# Design review: an antibody Fv against a lipoprotein

The target is a lipoprotein, or possibly one domain of it, and the binder is an antibody Fv of 223 residues.

Target sequence: MKKWIVMGCIVLLAACAASESQLVQEGNWYQIGYQDAVTGHTQRSYKSLMELGSAKLGDYEQGYQKGLEQYCNPDVAYQIGLSGQYYEGICEGTEQAQRFRMEWQRGWNEYNQ

Starting design: VH: QVQLQESGPGLVKPSETLSLTCTVSGFSVSSYALHWVRQAPGKGLEWLGVIFTSGVTMYNTPFTSRLTISVDTSKNQFSLKLSSVTAADTAVYYCARSKKRVFDHWGQGTLVTVSS VL: EIVLTQSPDFQSVTPKEKVTITCRASQSVSDNLHWYQQKPDQSPKLLIKHASQSVSGIPSRFSGSGSGTDFTLTINSLEAEDAATYYCQQSMILPYTFGQGTKLEIK

Structure prediction before any mutation:
Amino acid sequence: MKKWIVMGCIVLLAACAASESQLVQEGNWYQIGYQDAVTGHTQRSYKSLMELGSAKLGDYEQGYQKGLEQYCNPDVAYQIGLSGQYYEGICEGTEQAQRFRMEWQRGWNEYNQ
Amino acid sequence: QVQLQESGPGLVKPSETLSLTCTVSGFSVSSYALHWVRQAPGKGLEWLGVIFTSGVTMYNTPFTSRLTISVDTSKNQFSLKLSSVTAADTAVYYCARSKKRVFDHWGQGTLVTVSS
Amino acid sequence: EIVLTQSPDFQSVTPKEKVTITCRASQSVSDNLHWYQQKPDQSPKLLIKHASQSVSGIPSRFSGSGSGTDFTLTINSLEAEDAATYYCQQSMILPYTFGQGTKLEIK
């Protein structure tokens, strides 16, 4: 049974992302939104996005929603909590919200022992 | 009195597996999160990984494919195995326990040299 | 991962002087920042936990302050036995990380 890849997968997904300044230069606001969601961060305000560049807000939201589908998986929520990553509540309002929160809390409680 | 003590071979050949044991007293290995930390000669501290009281392990990213941390409750010990070692793995290896995410007790450390 | 940057890397100091060492985190760690002392050929020893909390058995001349990204370890009246390397460590998120260390020597 191989139990050794969990933290690496989460970290590798975040580490493989193009830099934010590179994505802004490319105009890839979909990927910026996707990256915010898969790293567990709340959506940025319109003002915050426009300070980065000429934000394509529709693209940002579409990317963010896609990233939520990946992030809000209760099967990995325990490991997110166990790594010490705080839950910013981004899965509230999704079908998986209660299961995600419960599994995250279980990992978080063990992390903080 | 809480104590941790590392033991194992001080010399390991390249490509082989580094294997260390931490023997603890004054507490049960099943009651605390247990860690390995290393320090290359003249360098800083590097966290390698943890085994939690549940038995779940978490490893630092560079080590996810090579590191195994395990516990033996009958001997009150936990261990480190690091496969495919190179000279870059030469370091003093410390075992430590944590309480509330703080390393409150450390072993004395054991130097492991990787050399042909 | 959270990078911790200490300053200075090295300091030669006179006994009885006040010494400050800083640790800056690449993102907020709240108060999850701890300080360790390591003397030559010894394991690290916990000095300050959770930014500013005292540790039993540690002389009162050691104190810590800060939160978020900027933290300070203070030695209010340096003693000769305080010659050592000092490390900050964050426990906000795995992987745990350490600062690169600050070496204090006695003039």

Numbering runs sequentially along each chain. All structures and outcomes described here come from computational prediction and assessment of the interface, with nothing measured experimentally.

The site centres on two helical stretches of the target, one bearing Tyr78, Gln79, Leu82 and Ser83, the other Glu110, Tyr111 and Asn112. Loop residues Gly84 and Gln85 and the terminal Gln113 adjoin them. In the starting design, heavy-chain CDR-H2 covers target Leu82 and Glu110, CDR-H3 meets the target's C-terminal end, and light-chain CDR-L3 gathers around target Ser83 and Tyr111. Each step modifies the incumbent, meaning the best design so far, and is compared with it.

## 1. Heavy-chain Phe52, Val56 and Arg101

With heavy-chain Phe52→Asn, Val56→Met and Arg101→Leu, the design is predicted to bind worse and is set aside. In the incumbent, heavy-chain Phe52 lies against target Leu82, Glu110 and Tyr111, and heavy-chain Val56 against target Tyr78 and Leu82. Heavy-chain Arg101 rests on target Tyr111 and hydrogen-bonds to target Asn112. The variant cannot be placed reliably, so the loss of aromatic surface and a hydrogen-bond donor is only a plausible cause.

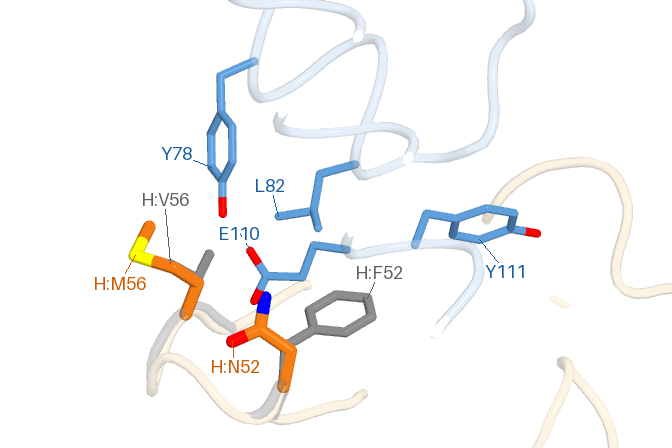
Heavy-chain Phe52→Asn and Val56→Met are overlaid on the earlier pose, with old side chains gray, new ones orange, and target Tyr78, Leu82, Glu110 and Tyr111 blue. Dashes in these pictures mark polar contacts in a single prediction; the text goes by what most predictions agree on, which may be fewer bonds.

## 2. Heavy-chain Ala33, Phe52 and Arg101

Heavy-chain Ala33→Tyr, Phe52→Asn and Arg101→Ile also give worse predicted binding, so the starting design stays. Heavy-chain Ala33 only grazes target Gln113, and where the tyrosine would sit is unclear because the complex is uncertain. As in step 1, the ring and the arginine beside target Tyr111 are both removed, which suggests that at least one matters.

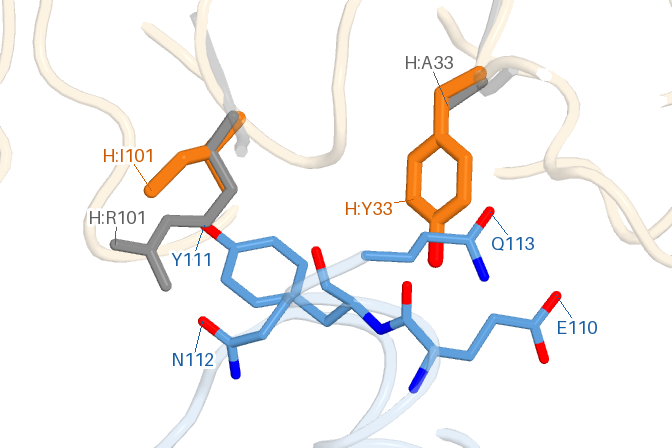
Heavy-chain Arg101→Ile and Ala33→Tyr are overlaid on the earlier pose near target Glu110, Tyr111, Asn112 and Gln113.

## 3. Heavy-chain Lys99

The single substitution heavy-chain Lys99→Tyr is predicted to bind far better and becomes the incumbent. Either side chain at this CDR-H3 position only brushes target Gln113, so the contacts do not explain the gain. A neutral ring may support the loop better than a flexible, charged lysine does.

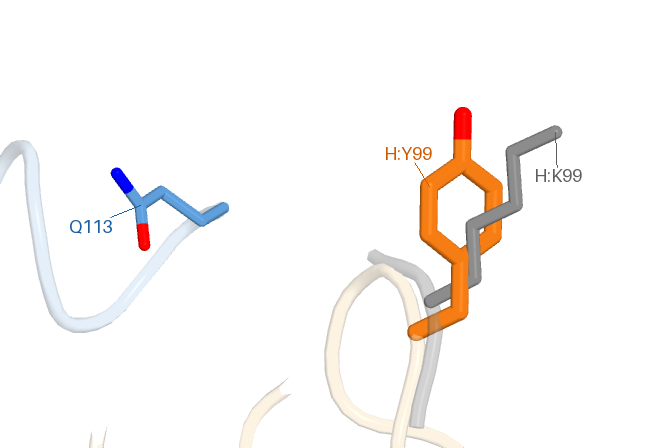
Heavy-chain Lys99→Tyr is shown beside target Gln113.

## 4. Light-chain Leu94

Light-chain Leu94→Gly makes predicted binding far worse, and the leucine is kept. It sits against target Ser83 and Tyr111, and its backbone hydrogen-bonds to that of Ser83. The glycine variant has no dependable placement. Glycine could in principle make the same backbone bond, so the likelier costs are lost side-chain packing and a more flexible CDR-L3.

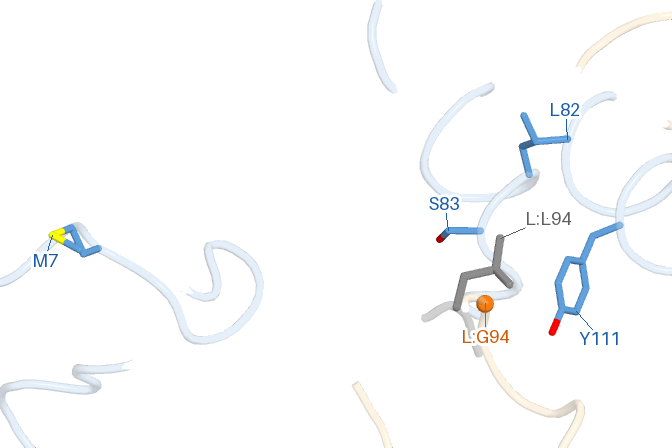
Light-chain Leu94→Gly is shown with target Met7, Leu82, Ser83 and Tyr111.

## 5. Heavy-chain Lys100, light-chain Ile93 and Leu94

Combining heavy-chain Lys100→Asn with light-chain Ile93→Thr and Leu94→Tyr leaves predicted binding about the same, and the incumbent stands. Heavy-chain position 100 loses its backbone bond to target Gln113, light-chain position 93 leaves target Gly84 and Gln85, and light-chain position 94 loses its backbone bond to target Ser83.

The binder also shifts. CDR-H2 gives up some contacts with target Leu82, Glu110 and Tyr111, while heavy-chain Ala33, Phe52 and Thr53 make new ones with target Gln113. These gains may offset the losses.

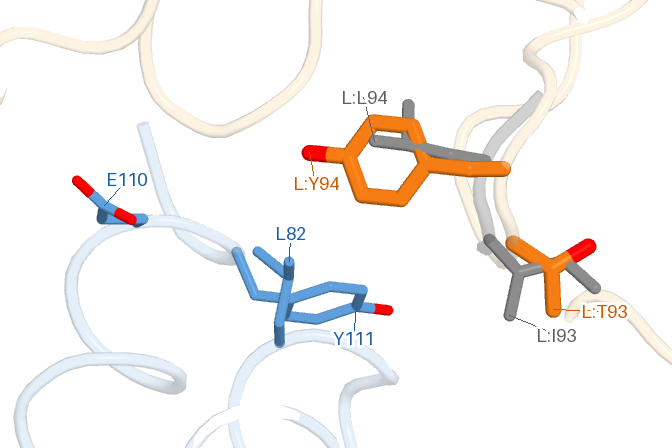
Light-chain Leu94→Tyr and Ile93→Thr appear near target Leu82, Glu110 and Tyr111, with the old binder overlaid on the new pose.

## 6. Heavy-chain Ser98 and Phe103, light-chain Asn32

The variant carrying heavy-chain Ser98→Thr and Phe103→Leu plus light-chain Asn32→Tyr is predicted to bind better, and all three carry forward. None of these positions touches the target consistently, before or after. The effect may be indirect, through the shape of the loops, and cannot be assigned to any one substitution.

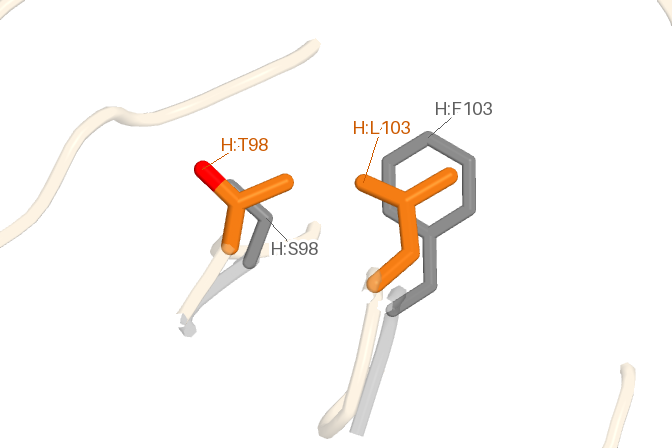
Heavy-chain Ser98→Thr and Phe103→Leu are shown, with no target residue near enough to draw.

## 7. Light-chain Leu94

Predicted binding is essentially unchanged by light-chain Leu94→Ile, which is not adopted. Isoleucine keeps the backbone bond to target Ser83 and the packing against target Ser83 and Tyr111, although heavy-chain Met58 loses contact with target Gln79. The position appears to tolerate different branching in a side chain of the same size.

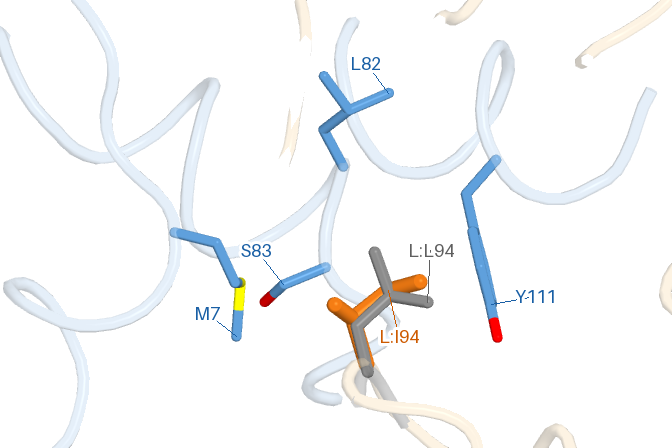
Light-chain Leu94→Ile appears among target Met7, Leu82, Ser83 and Tyr111, with the old binder overlaid on the new pose.

## 8. Light-chain Ser91

With light-chain Ser91→His, the design is predicted to bind worse, so serine stays. Both residues hydrogen-bond to target Tyr111 through their backbone, and the contacts offer no explanation. The larger imidazole may fit poorly among its present neighbours.

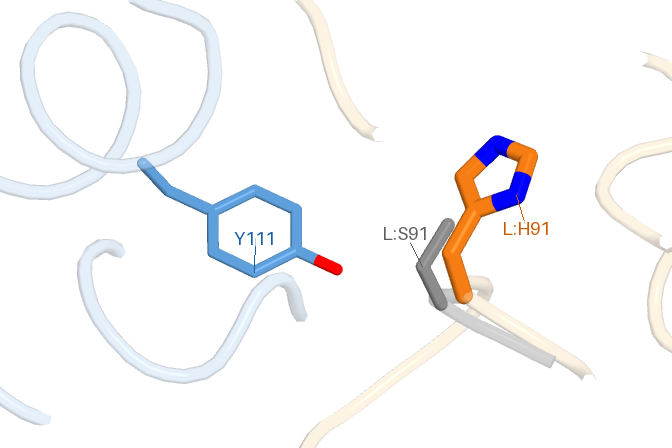
Light-chain Ser91→His is shown beside target Tyr111.

## 9. Heavy-chain Phe52, light-chain Ser91 and Ile93

Heavy-chain Phe52→Leu with light-chain Ser91→Thr and Ile93→Val is predicted to bind far worse and is dropped. In the incumbent, the phenylalanine spans target Leu82, Glu110 and Tyr111, the serine's backbone bonds to target Tyr111, and the isoleucine meets target Gln85. Although each change is chemically modest, no trustworthy complex emerges. Leucine may be a poor substitute for a flat ring bridging both helices, but the light-chain changes could also contribute.

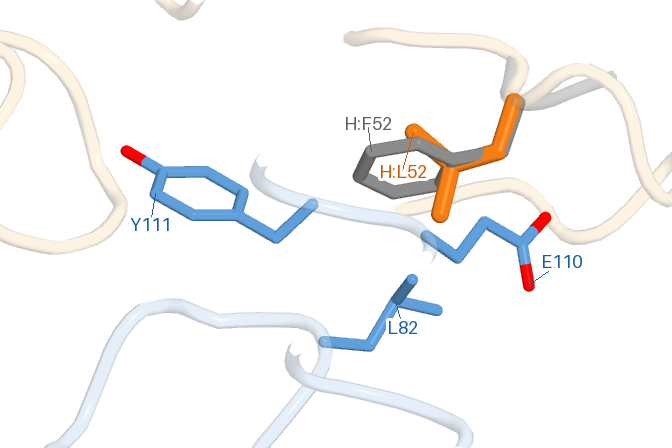
Heavy-chain Phe52→Leu is overlaid on the earlier pose against target Leu82, Glu110 and Tyr111.

## 10. Heavy-chain Met58, Thr98 and Tyr99

Together, heavy-chain Met58→Phe, Thr98→Ser and Tyr99→Lys give far worse predicted binding, and none is kept. The incumbent's methionine lies along target Gln79, Leu82 and Ser83, while the variant's position is unresolved. Undoing the favourable substitution of step 3 is a likely contributor, and a rigid ring may also fit less well than the pliable methionine.

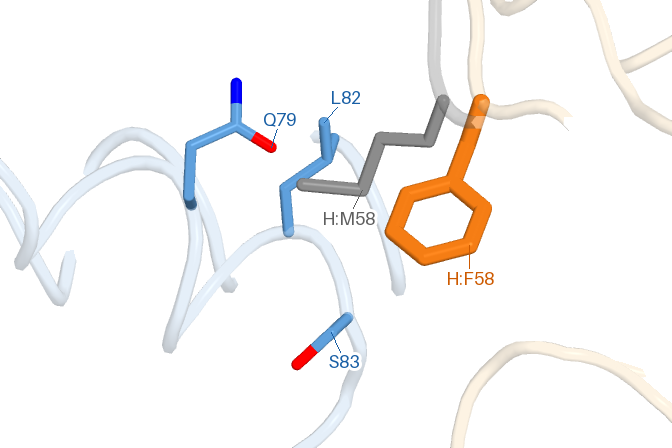
Heavy-chain Met58→Phe is shown with target Gln79, Leu82 and Ser83.

## 11. Heavy-chain Thr53, light-chain Ile93 and Leu94

After heavy-chain Thr53→Tyr and light-chain Ile93→Tyr and Leu94→His, the design is predicted to bind far worse, leaving the incumbent in place. The original threonine hydrogen-bonds to target Gln113, and the light-chain pair covers target Ser83, Gln85 and Tyr111. Three new rings may crowd the interface, but the modelled arrangement is too uncertain to show it.

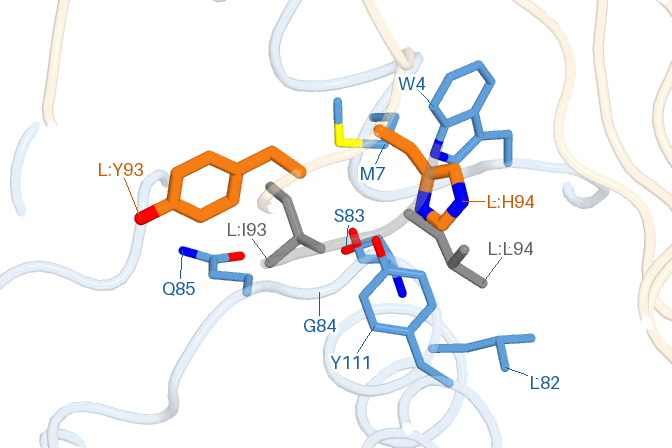
Light-chain Leu94→His and Ile93→Tyr are shown with target residues including Ser83, Gly84, Gln85 and Tyr111.

## 12. Heavy-chain Phe52, Thr53 and Asp104

Heavy-chain Phe52→Tyr, Thr53→Ser and Asp104→Ser worsen predicted binding and are not retained. The tyrosine preserves the ring's packing and adds a hydrogen bond to the backbone of target Leu82. However, heavy-chain position 53 loses its bond to target Gln113, and heavy-chain Met58 leaves target Gln79. Heavy-chain position 104 has no lasting target contact in either form, though removing its charge could affect CDR-H3. A new hydrogen bond does not guarantee a net gain.

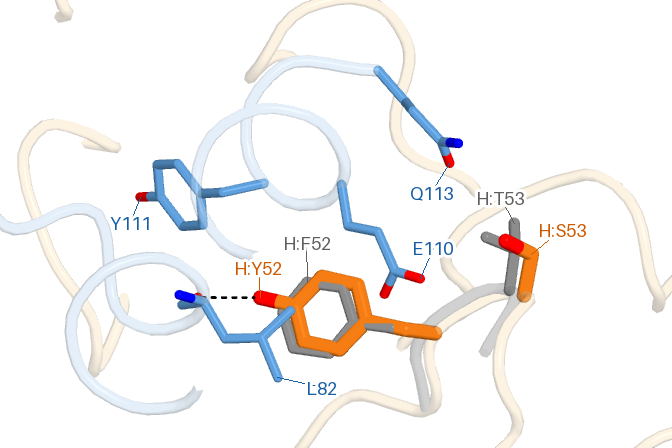
Heavy-chain Phe52→Tyr and Thr53→Ser appear near target Leu82, Glu110, Tyr111 and Gln113, with the old binder overlaid on the new pose.

## 13. Heavy-chain Thr53, light-chain Ile93 and Tyr96

A design with heavy-chain Thr53→Val and light-chain Ile93→Thr and Tyr96→Ala is predicted to bind about as well as the incumbent, which remains. Valine lacks the hydroxyl that bonds to target Gln113, and alanine no longer reaches target Tyr111, while the new threonine still meets target Gln85. Neither lost contact seems essential in this combination.

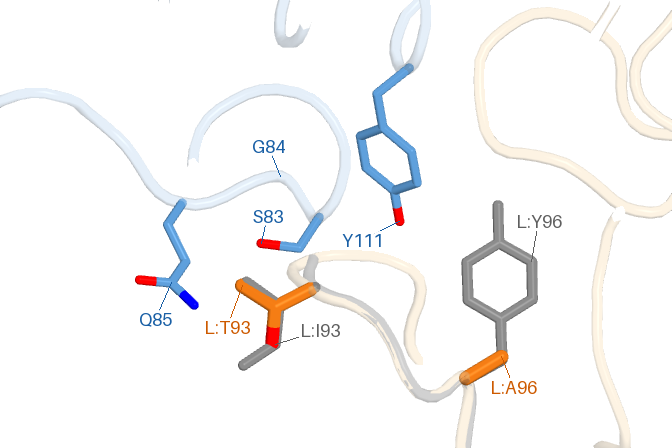
Light-chain Ile93→Thr and Tyr96→Ala appear near target Ser83, Gly84, Gln85 and Tyr111, with the old binder overlaid on the new pose.

## 14. Heavy-chain Phe52 and Arg101, light-chain Ser91

Heavy-chain Phe52→Tyr and Arg101→Val, joined by light-chain Ser91→Asn, make predicted binding far worse and are discarded. All three positions contact target Tyr111 in the incumbent, and the variant finds no convincing orientation. A short valine cannot reproduce the arginine's reach or its side-chain hydrogen bonding, which may account for part of the loss.

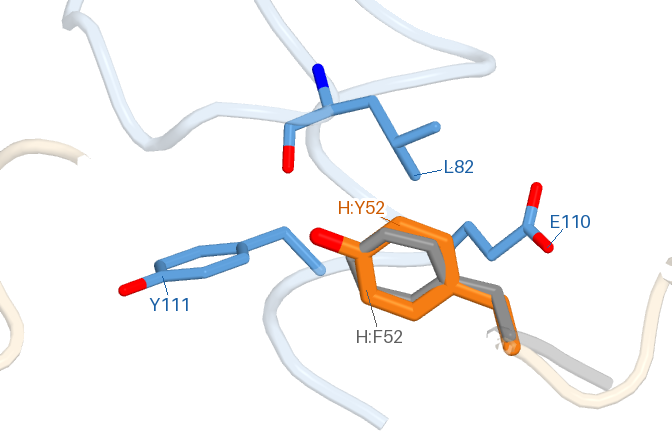
Heavy-chain Phe52→Tyr is overlaid on the earlier pose beside target Leu82, Glu110 and Tyr111.

## 15. Heavy-chain Phe52, Ser54 and Met58

The combination of heavy-chain Phe52→Tyr, Ser54→Thr and Met58→Arg is predicted to bind far worse, so the incumbent holds. The tyrosine again bonds to the backbone of target Leu82. The arginine bonds to the backbone of target Gln79 but lacks methionine's packing against target Leu82. The threonine loses the serine's hydrogen bonds to target Tyr78 and Glu110, and the binder shifts, with heavy-chain Thr53 now bonding to that glutamate. The new polar contacts apparently fail to replace the serine's network and the methionine's nonpolar cover.

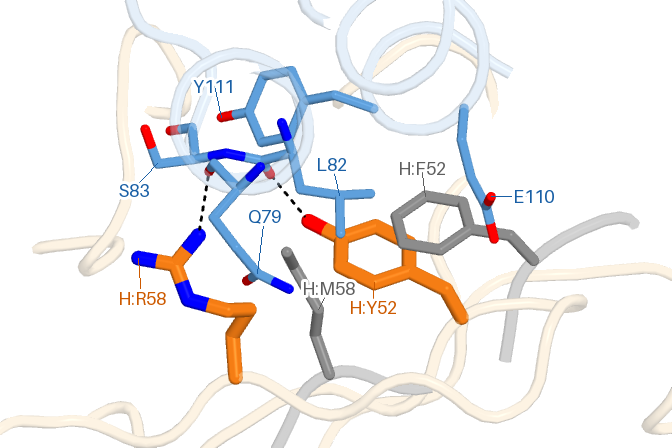
Heavy-chain Phe52→Tyr and Met58→Arg are shown with target Gln79, Leu82, Ser83, Glu110 and Tyr111.

## 16. Light-chain Ser91, Leu94 and Tyr96

With light-chain Ser91→His, Leu94→Gln and Tyr96→Pro, the design is predicted to bind better and becomes the incumbent. The histidine keeps the backbone bond to target Tyr111 and now also rests against that residue. Glutamine preserves leucine's contacts with target Ser83 and Tyr111. Proline makes no sustained target contact, and heavy-chain Met58 loses target Gln79.

Since the same histidine alone is unfavourable in step 8, context evidently matters. Removing the bulky light-chain Tyr96 may give it room, though no variant tests that pair alone.

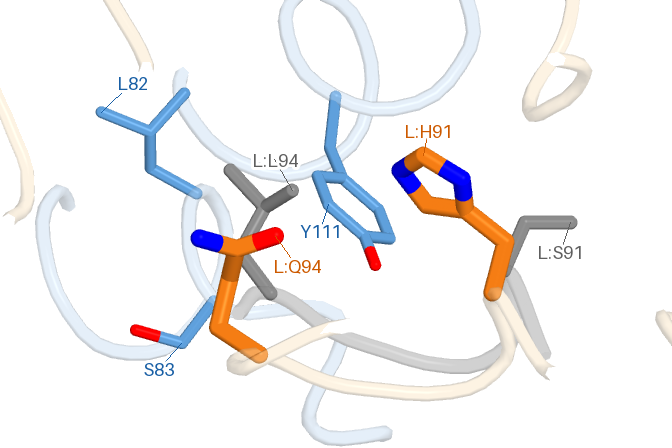
Light-chain Leu94→Gln and Ser91→His are shown with target Leu82, Ser83 and Tyr111.

## 17. Heavy-chain Ser54

Heavy-chain Ser54→Lys is predicted to bind worse and is not adopted. Lysine lies against target Glu110 but loses the serine's hydrogen bonds to it and to target Tyr78, and it brings a positive charge near target Arg106. Heavy-chain Phe52 also loses target Glu110. The lost bonds and charge repulsion probably outweigh new contacts from heavy-chain Thr53 to target Glu110 and from heavy-chain Met58 to target Trp4.

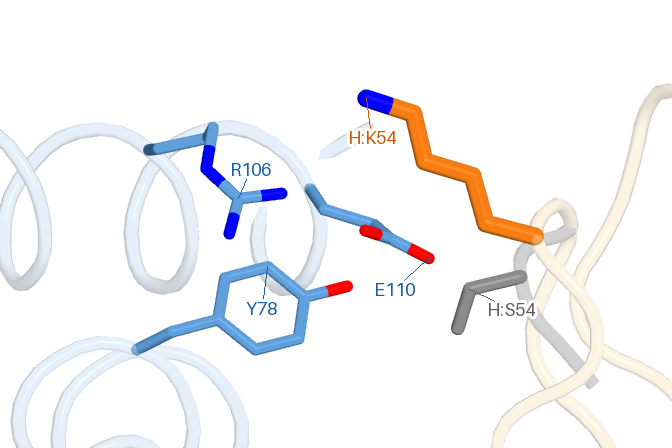
Heavy-chain Ser54→Lys is shown with target Tyr78, Arg106 and Glu110.

## The resulting design and what the target wants

The best design is that of step 16, which has a confidently modelled interface and is predicted to bind far better than the start. It carries heavy-chain Ser98→Thr, Lys99→Tyr and Phe103→Leu, with light-chain Asn32→Tyr, Ser91→His, Leu94→Gln and Tyr96→Pro.

Final design: VH: QVQLQESGPGLVKPSETLSLTCTVSGFSVSSYALHWVRQAPGKGLEWLGVIFTSGVTMYNTPFTSRLTISVDTSKNQFSLKLSSVTAADTAVYYCARTYKRVLDHWGQGTLVTVSS VL: EIVLTQSPDFQSVTPKEKVTITCRASQSVSDYLHWYQQKPDQSPKLLIKHASQSVSGIPSRFSGSGSGTDFTLTINSLEAEDAATYYCQQHMIQPPTFGQGTKLEIK

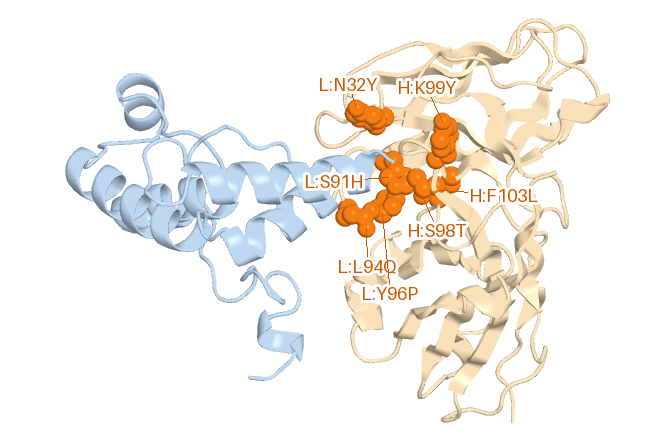
The whole final complex is shown with the target pale blue, the binder pale orange, and side chains that differ from the start as orange spheres.

On the heavy chain, the predictions favor nonpolar cover for target Leu82, supplied by Phe52, Val56 and Met58. They also favor the small heavy-chain Ser54 bonding to target Tyr78 and Glu110, and the long heavy-chain Arg101 reaching target Tyr111 and Asn112. Every variant replacing heavy-chain Phe52, Met58 or Arg101 fares worse, though always alongside other substitutions. Heavy-chain Thr53 and Lys100 hold target Gln113 but seem more replaceable. Tyrosine is strongly preferred to lysine at heavy-chain position 99, despite minimal target contact.

On the light chain, the favored arrangement has backbone hydrogen bonds from position 91 to target Tyr111 and from position 94 to target Ser83. Leucine, isoleucine and glutamine all supply the packing at light-chain position 94, suggesting that a medium-sized side chain suits it. Light-chain His91 is favored only in company with Gln94 and Pro96. The predictions argue against glycine at light-chain position 94, a bulky or positive residue at heavy-chain position 54, and adding several rings to the interface at once.